User: The target is peptide deformylase from Bacilli.

Target sequence: MAIYEIVKFPNSVLTTPAKPVEKVTPNVLRVLNNMYETMKFANGIGLAAPQVNILKRIAVVDVEDGKGRLDLINPVILEGRDEEIGPDGCLSIPGLFGDTPRYRYIRVQMWNTAGEVIEFEETDFRARCIQHEIDHLDGILFTSRAVRLYREEAEPTPTGKRKKNGQ

Starting minibinder: QKSYAEEFNELFRLLWDAFREFMRKVGAPTIKDLEKELEKLKKKPEYKKFPPKLIEKVHRVALWFMRQ

Folding the sequences together gives this model.
Amino acid sequence: MAIYEIVKFPNSVLTTPAKPVEKVTPNVLRVLNNMYETMKFANGIGLAAPQVNILKRIAVVDVEDGKGRLDLINPVILEGRDEEIGPDGCLSIPGLFGDTPRYRYIRVQMWNTAGEVIEFEETDFRARCIQHEIDHLDGILFTSRAVRLYREEAEPTPTGKRKKNGQ
Amino acid sequence: QKSYAEEFNELFRLLWDAFREFMRKVGAPTIKDLEKELEKLKKKPEYKKFPPKLIEKVHRVALWFMRQ
Repeated sequence: MAIYEIVKFPNSVLTTPAKPVEKVTPNVLRVLNNMYETMKFANGIGLAAPQVNILKRIAVVDVEDGKGRLDLINPVILEGRDEEIGPDGCLSIPGLFGDTPRYRYIRVQMWNTAGEVIEFEETDFRARCIQHEIDHLDGILFTSRAVRLYREEAEPTPTGKRKKNGQ
Repeated sequence: QKSYAEEFNELFRLLWDAFREFMRKVGAPTIKDLEKELEKLKKKPEYKKFPPKLIEKVHRVALWFMRQ
């Protein structure tokens, strides 16, 4: 078990499309487990392999909704509907969050851990997280989709600004 | 009658709708502003029908949302 270092913006690996895995090997499964531990250590709900400098189409999601951990392997969104604006953020861009349009309902095709193709539907919060991670696999950061960005307020400095206003 | 996941998503929807309304009014909230708003929301009547542990978990996950 290993905790990976999470790559931070503006590292170019974050905007490089990942390559599909050719089969689910013991190494792929080990990377998924290490990614899960890395995500939990960082108090995250999703982590994609490019965020740990691995350009494979794999990610992990656990939104703690009681449905457990989800391993995404070669995922593709086949269908999405009912787009809505909601909050978004990223372990690779700490202190920044935003509003992004994402589908409320998605149908996903991917591989399971046995390398079999499966399909499932997902909704709401879990669907938003899955779309966020698939974007990482396509080299897309949430900032490119955001209709508005916000910065976490820092503690005041002798010369620093303490307030932010929207436009 | 409702599963855990269904209750989780219902609570998440309440927080999400309130978050969007807050963002619309404030324009550029910090994460700290969002945390204060989330604390206000959990005191509202529509939240009282949910188990307190579920409210706490959904609140925590909403804050973790910024760490995907």

Advisor: All structures and binding outcomes here are predicted rather than measured.

User: What does Tyr4Gly/Phe8Asn/Ala28Thr/Lys32Thr do to the binder?

Advisor: In helix 1, Tyr4 rests on the target's Asp65 and Gly66, and Phe8 on its Glu64, Asp65 and Phe125. Ala28 and Lys32 make little or no contact. Predicted affinity falls, so the starting design remains the incumbent. No reliable pose emerges, but losing two aromatic rings probably removes useful packing.

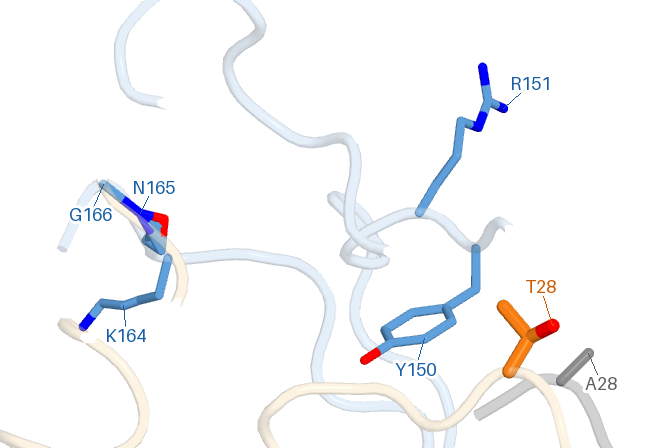
Ala28Thr, with the old side chain gray, the new one orange, and target residues including Tyr150 and Lys164 blue. Throughout, dashed lines are the polar contacts of just the one model drawn; the text counts only contacts that most of the models share.

User: And Ala5Thr/Phe12Met/Arg24Val/Glu37Tyr?

Advisor: In helix 1, Ala5 touches target Lys67 and Phe12 touches target Phe125, while Arg24 and helix 2's Glu37 lack steady partners. Predicted affinity rises sharply, making this the incumbent. Thr5 keeps the Lys67 contact and hydrogen-bonds to the backbone of target Asp65. Met12 still meets Phe125, Val24 grazes target Arg148, and Tyr37 stays unengaged. Threonine's hydroxyl plausibly secures the start of the helix, though no mutation can be credited alone.

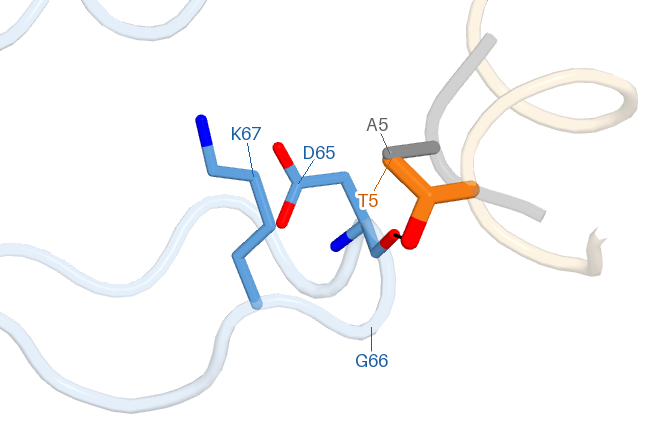
Ala5Thr beside target Asp65, Gly66 and Lys67.

User: How does Thr5Arg/Phe8Lys/Met66His/Arg67Trp compare with that?

Advisor: Thr5 and Phe8 hold the target loop around Asp65. Near the binder's C-terminus, Met66 lies against target Pro87 and Phe97, while Arg67 bonds to the backbone of target Ala42 and Ile45. The predicted effect is strongly negative, and the variant cannot be placed with confidence. Charged or polar replacements for Phe8 and Met66 may spoil packing in both regions.

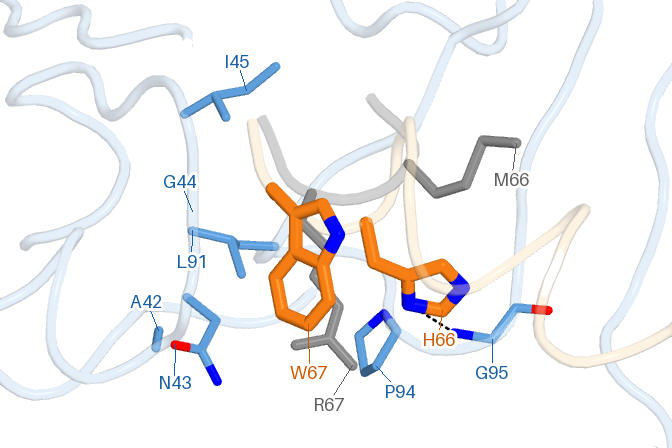
Arg67Trp/Met66His with target Ala42, Asn43, Ile45 and Leu91.

User: What about Ala28Ile/Phe65His/Gln68Tyr?

Advisor: Loop residue Ala28 grazes target Tyr150. Phe65, in helix 3, sits against target Ile45, Phe125 and Arg128. Terminal Gln68 hydrogen-bonds to target Asp88 and, through its backbone, to Gln51, Gly89, Leu91 and His132. Predicted affinity decreases greatly. Ile28 gains packing and Tyr68 reaches target Phe125, but the Asp88 bond disappears and His65 touches only target Asn43 and Ile45. Histidine may be too polar to replace phenylalanine here.

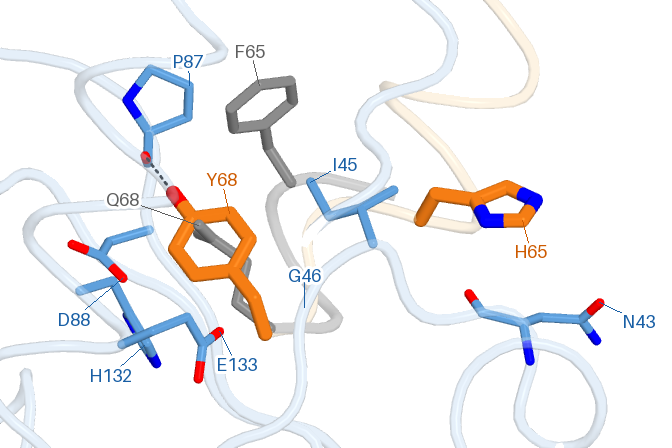
Gln68Tyr/Phe65His with target Asn43, Ile45, Asp88 and His132.

User: What happens with Arg13Leu/Arg67Glu/Gln68Ser?

Advisor: Arg13, in helix 1, forms salt bridges with target Glu84 and Asp124, while Arg67 and Gln68 fasten the tail near target Leu91. This is expected to hurt badly. With no dependable pose, I can only infer that leucine forfeits the charge pairing and serine is too short to stand in for glutamine.

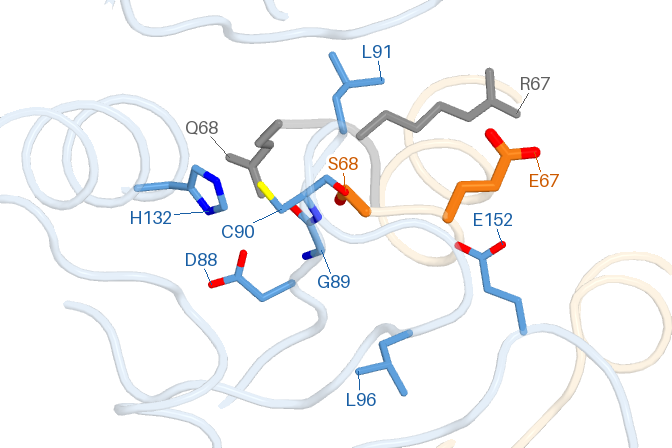
Gln68Ser/Arg67Glu laid onto the incumbent's pose, near target Asp88, Leu91 and His132.

User: And Tyr4Phe/Phe65Trp/Arg67Val?

Advisor: Tyr4 contacts target Asp65 and Gly66, Phe65 the Ile45/Phe125 patch, and Arg67 target Asn43 and Leu91. Predicted affinity decreases. Phe4 keeps its partners, Trp65 extends to target Cys129 and His132, and Val67 moves to target Phe97, without arginine's hydrogen bonds. The pose shifts, and binder Trp16 leaves target Phe125 and Arg128, so accommodating the larger ring may cost packing elsewhere.

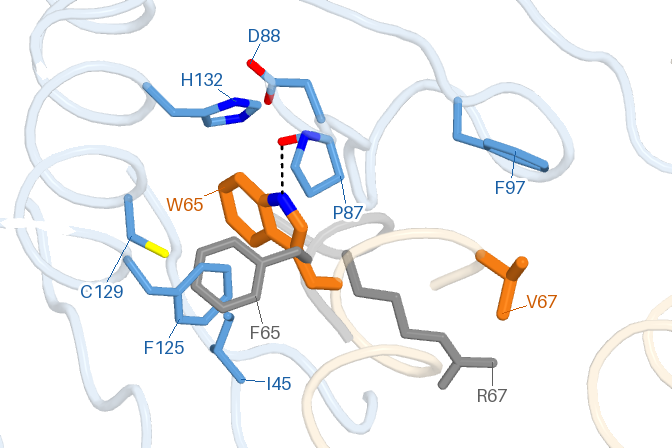
Phe65Trp/Arg67Val among target Ile45, Phe97, Phe125 and His132.

User: How about Phe65Trp/Arg67Met/Gln68Met?

Advisor: All three original residues touch target Ile45, with Phe65 also on its Phe125 and Gln68 bonded to its Asp88. Predicted affinity falls steeply. Trp65 now meets only target Pro87. The methionines retain some backbone bonds, but the bonds to target Ala42 and Asp88 vanish, suggesting that nonpolar bulk cannot replace the tail's polar contacts.

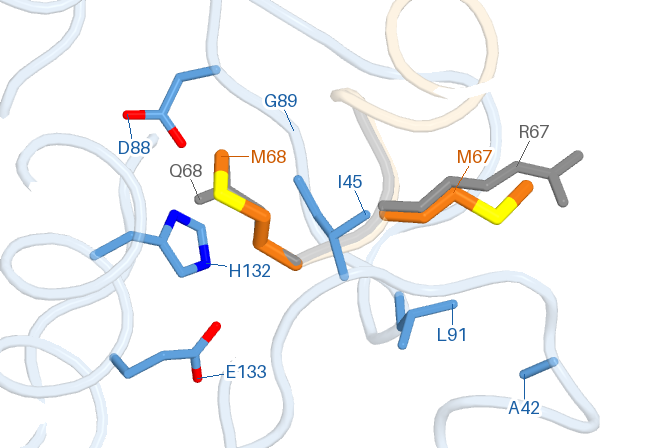
Gln68Met/Arg67Met with target Ile45, Asp88, Leu91 and His132.

User: What does Phe8Tyr/Arg20Pro/Ala28Ser do?

Advisor: Phe8 leans on target Glu64 and Asp65, and Ala28 brushes target Tyr150. Arg20 pairs with target Glu84 and bonds to the Ile85 backbone. The predicted effect is very negative, leaving no convincing pose. Proline cannot form that salt bridge and, lacking a backbone NH, probably distorts helix 1.

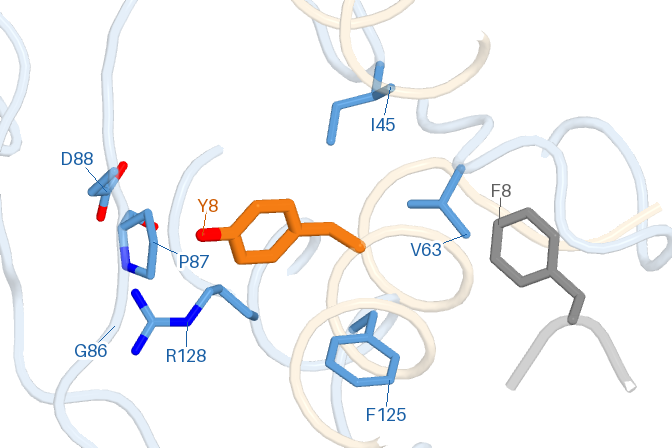
Phe8Tyr laid onto the incumbent's pose, with target Ile45, Val63 and Phe125.

User: And Thr5Pro/Met12Phe/Arg20Lys/Trp64Ala?

Advisor: Thr5 bonds to target Asp65, Met12 touches target Phe125, Arg20 engages target Glu84 and Ile85, and helix 3's Trp64 covers target Asn43 and Ile45. The combination is expected to hurt. Phe12 still meets Phe125 and Lys20 keeps the salt bridge, but Pro5 and Lys20 make no hydrogen bonds to the target backbone, and Ala64 reaches only Ile45. These small losses probably add up.

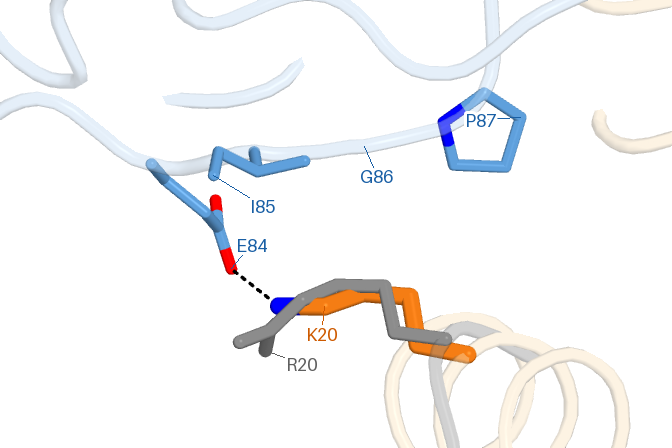
Arg20Lys beside target Glu84, Ile85 and Gly86.

User: What is predicted for Arg13Lys/Thr30Tyr/Met66Phe?

Advisor: Arg13 bridges target Glu84 and Asp124, loop residue Thr30 touches target Glu153 and Ala154, and Met66 meets target Pro87, Phe97 and the Cys90 backbone. Predicted affinity decreases sharply. Lys13 has no stable partner, Tyr30 keeps only Glu153, and Phe66 only Phe97. Positive charge alone may be insufficient at position 13, where arginine's broad guanidinium can span both acids.

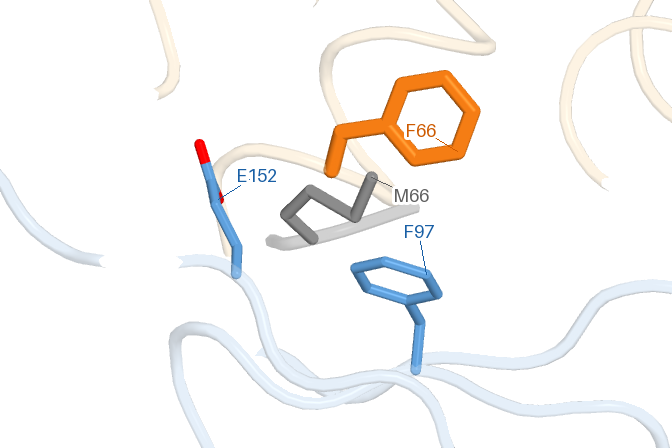
Met66Phe near target Phe97 and Glu152, with the old binder laid onto the new pose.

User: How does Gly27Thr/Pro29Glu/Phe65Ile fare?

Advisor: Gly27 skims target Tyr150, Pro29 rests on it, and Phe65 occupies the target's Ile45/Phe125 patch. This is expected to hurt severely, and the binding position becomes uncertain. Glycine and proline may shape the loop after helix 1, while branched isoleucine may fit poorly where a flat ring sits.

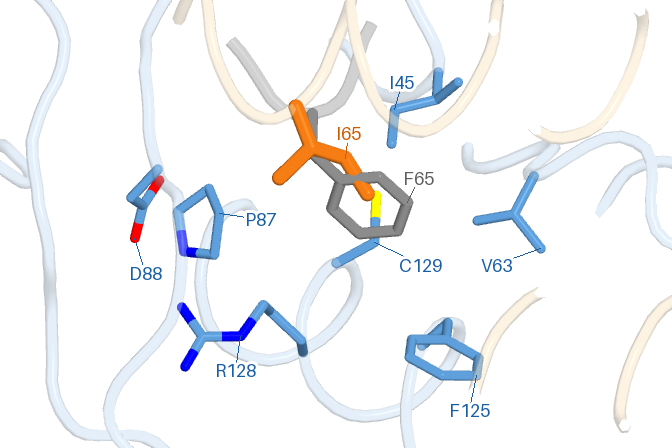
Phe65Ile laid onto the incumbent's pose, among target Ile45, Phe125 and Arg128.

User: What about Val24Arg/Ala28Asn/Trp64Lys?

Advisor: Val24 and Ala28 only graze target Arg148 and Tyr150, respectively, while Trp64 lies on target Asn43 and Ile45. Predicted affinity increases, and this variant becomes the incumbent. Arg24 and Asn28 remain peripheral. Lys64 preserves the packing and adds a salt bridge to target Glu64. A hydrocarbon stem with a charged tip seems to suit this mixed surface, although the mutation is not tested alone.

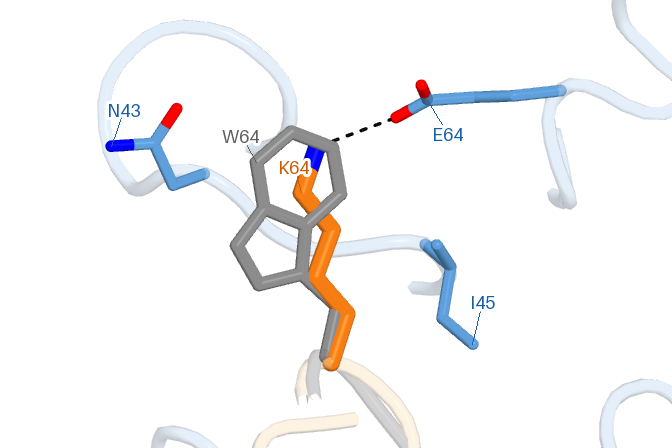
Trp64Lys with target Asn43, Ile45 and Glu64.

User: And Arg13Tyr/Met66Asp/Arg67Met on that background?

Advisor: Arg13 pairs with the target's Glu84 and Asp124, Met66 covers its Pro87 and Phe97, and Arg67 now makes only glancing contacts. The predicted effect is strongly negative. Tyr13 bonds to target Arg104, Asp66 pairs with target Lys164, and Met67 reaches target Leu91. These gains apparently cannot repay the lost arginine bridges and Met66 packing.

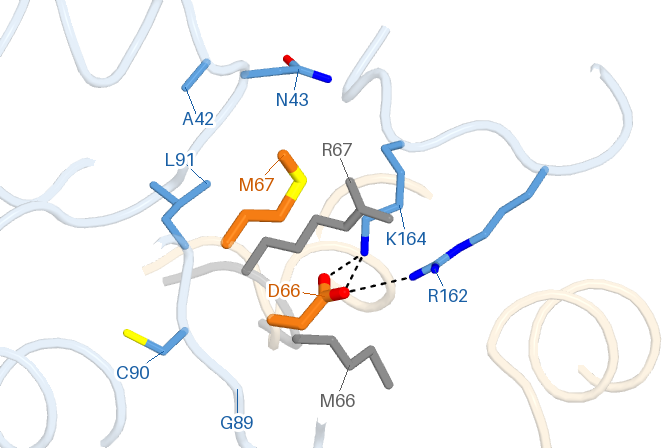
Arg67Met/Met66Asp near target Gly89, Cys90, Leu91 and Lys164.

User: What happens with Tyr4Ser/Arg13Trp/Trp16Gln?

Advisor: Tyr4 touches the target's Asp65 loop and Arg13 its acid pair. Trp16 bonds to target Glu84 and spreads over Gly86, Pro87, Phe125 and Arg128. Predicted affinity falls a long way. Ser4 disengages, Gln16 retains only Pro87 and Phe125, and Trp13 hydrogen-bonds to target Asp124 without a salt bridge. Binder Arg20 also loses Glu84, so helix 1 probably gives up both packing and charge pairing.

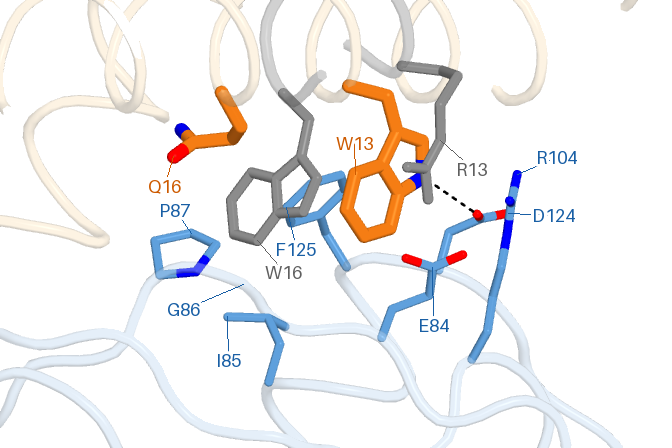
Arg13Trp/Trp16Gln with target Glu84, Pro87, Asp124 and Phe125.

User: How about Thr30Arg/Lys64Tyr/Gln68Thr?

Advisor: Thr30 contacts target Glu153 and Ala154, Lys64 pairs with target Glu64, and Gln68 bonds to target Asp88 and His132. Predicted affinity decreases greatly. Arg30 finds no lasting partner, Tyr64 keeps the packing without the salt bridge, and Thr68 merely brushes target Cys90 and Leu91. Threonine is likely too short to anchor the tail.

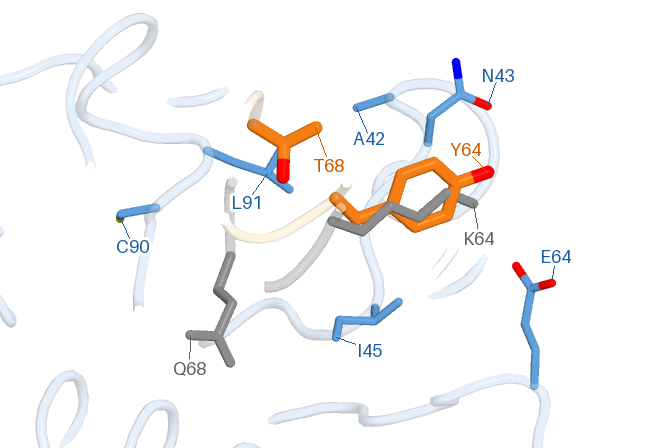
Gln68Thr/Lys64Tyr near target Asn43, Glu64 and Leu91, with the old binder laid onto the new pose.

User: And Arg13Trp/Trp16Tyr/Phe65Ile?

Advisor: All three original residues touch target Phe125, and Arg13 and Trp16 also engage its Glu84. The predicted effect is negative. Trp13 hydrogen-bonds to target Asp124 and Tyr16 to target Asp99, while Ile65 meets target Ile45 and Pro87. Lost salt bridges and reduced Phe125 coverage probably matter, but the contacts do not clearly explain why the penalty is milder than in the other Trp13 and Ile65 variants.

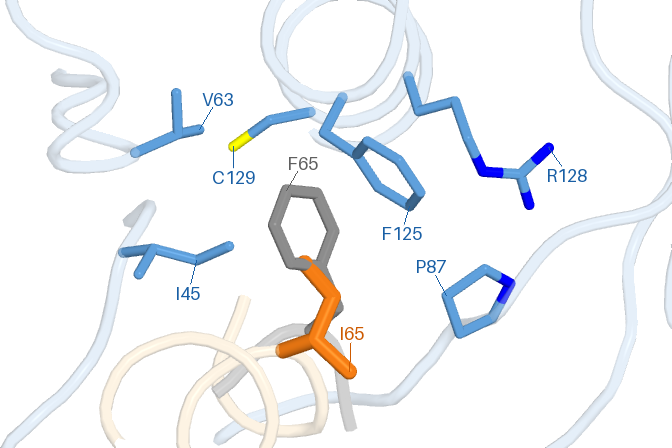
Phe65Ile among target Ile45, Val63, Pro87 and Phe125.

User: What does Thr5Pro/Arg13Asp/Lys64Trp do?

Advisor: Thr5 bonds to target Asp65, Arg13 bridges target Glu84 and Asp124, and Lys64 pairs with target Glu64. Predicted affinity falls sharply. Those links disappear and the pose shifts. Pro5 touches only target Lys67, and Trp64 covers target Asn43 and Ile45. Asp13 pairs with target Arg104 but sits close to Asp124, which likely repels it.

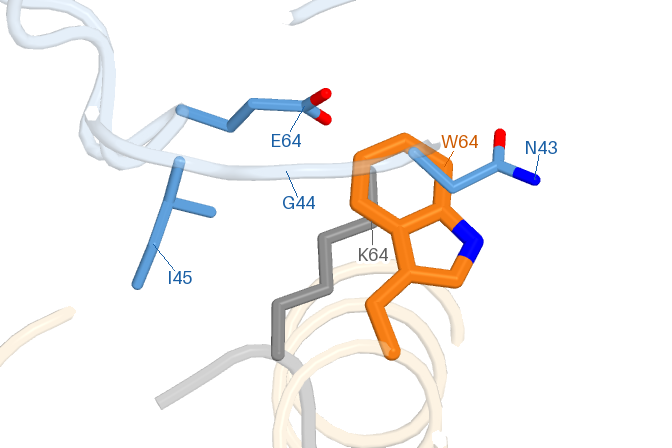
Lys64Trp beside target Asn43, Ile45 and Glu64.

User: Which design is best overall?

Advisor: The incumbent, carrying Ala5Thr/Phe12Met/Ala28Asn/Glu37Tyr/Trp64Lys, with position 24 back to arginine. Its predicted affinity is far above the starting design's, and its interface is modelled confidently.

Final sequence: QKSYTEEFNELMRLLWDAFREFMRKVGNPTIKDLEKYLEKLKKKPEYKKFPPKLIEKVHRVALKFMRQ

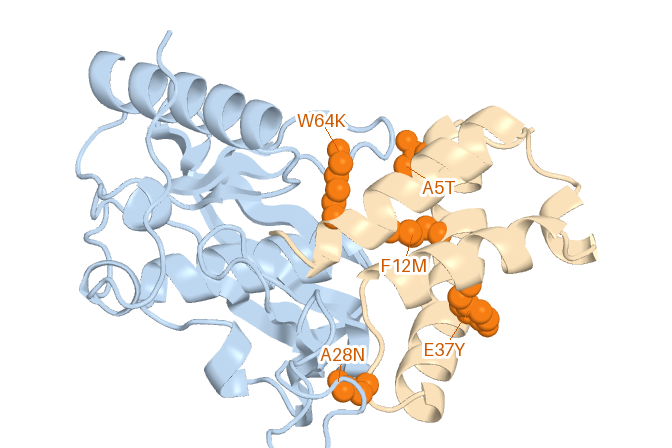
The final complex, with the target pale blue, the binder pale orange and side chains that differ from the start as orange spheres.

User: What does this target want from a binder?

Advisor: The mutations come in groups, so individual preferences are inferred. Along helix 1, the predictions favor aromatics at positions 4 and 8 and a small hydrogen-bonding residue at 5, facing the target's Asp65 loop. They favor arginines at 13 and 20 for the acidic patch around target Glu84, with Trp16 spanning target Pro87 and Phe125.

At the other end, they favor Lys64 for target Glu64, Phe65 against target Ile45 and Phe125, flexible Met66 on target Pro87 and Phe97, and Gln68 bonding to target Asp88 and His132. They disfavor proline within helix 1, stripping its aromatic rings, and trading salt bridges for bulk. Every variant replacing Arg13, Phe65, Met66 or Gln68 has lower predicted affinity, even when the substitute is chemically similar.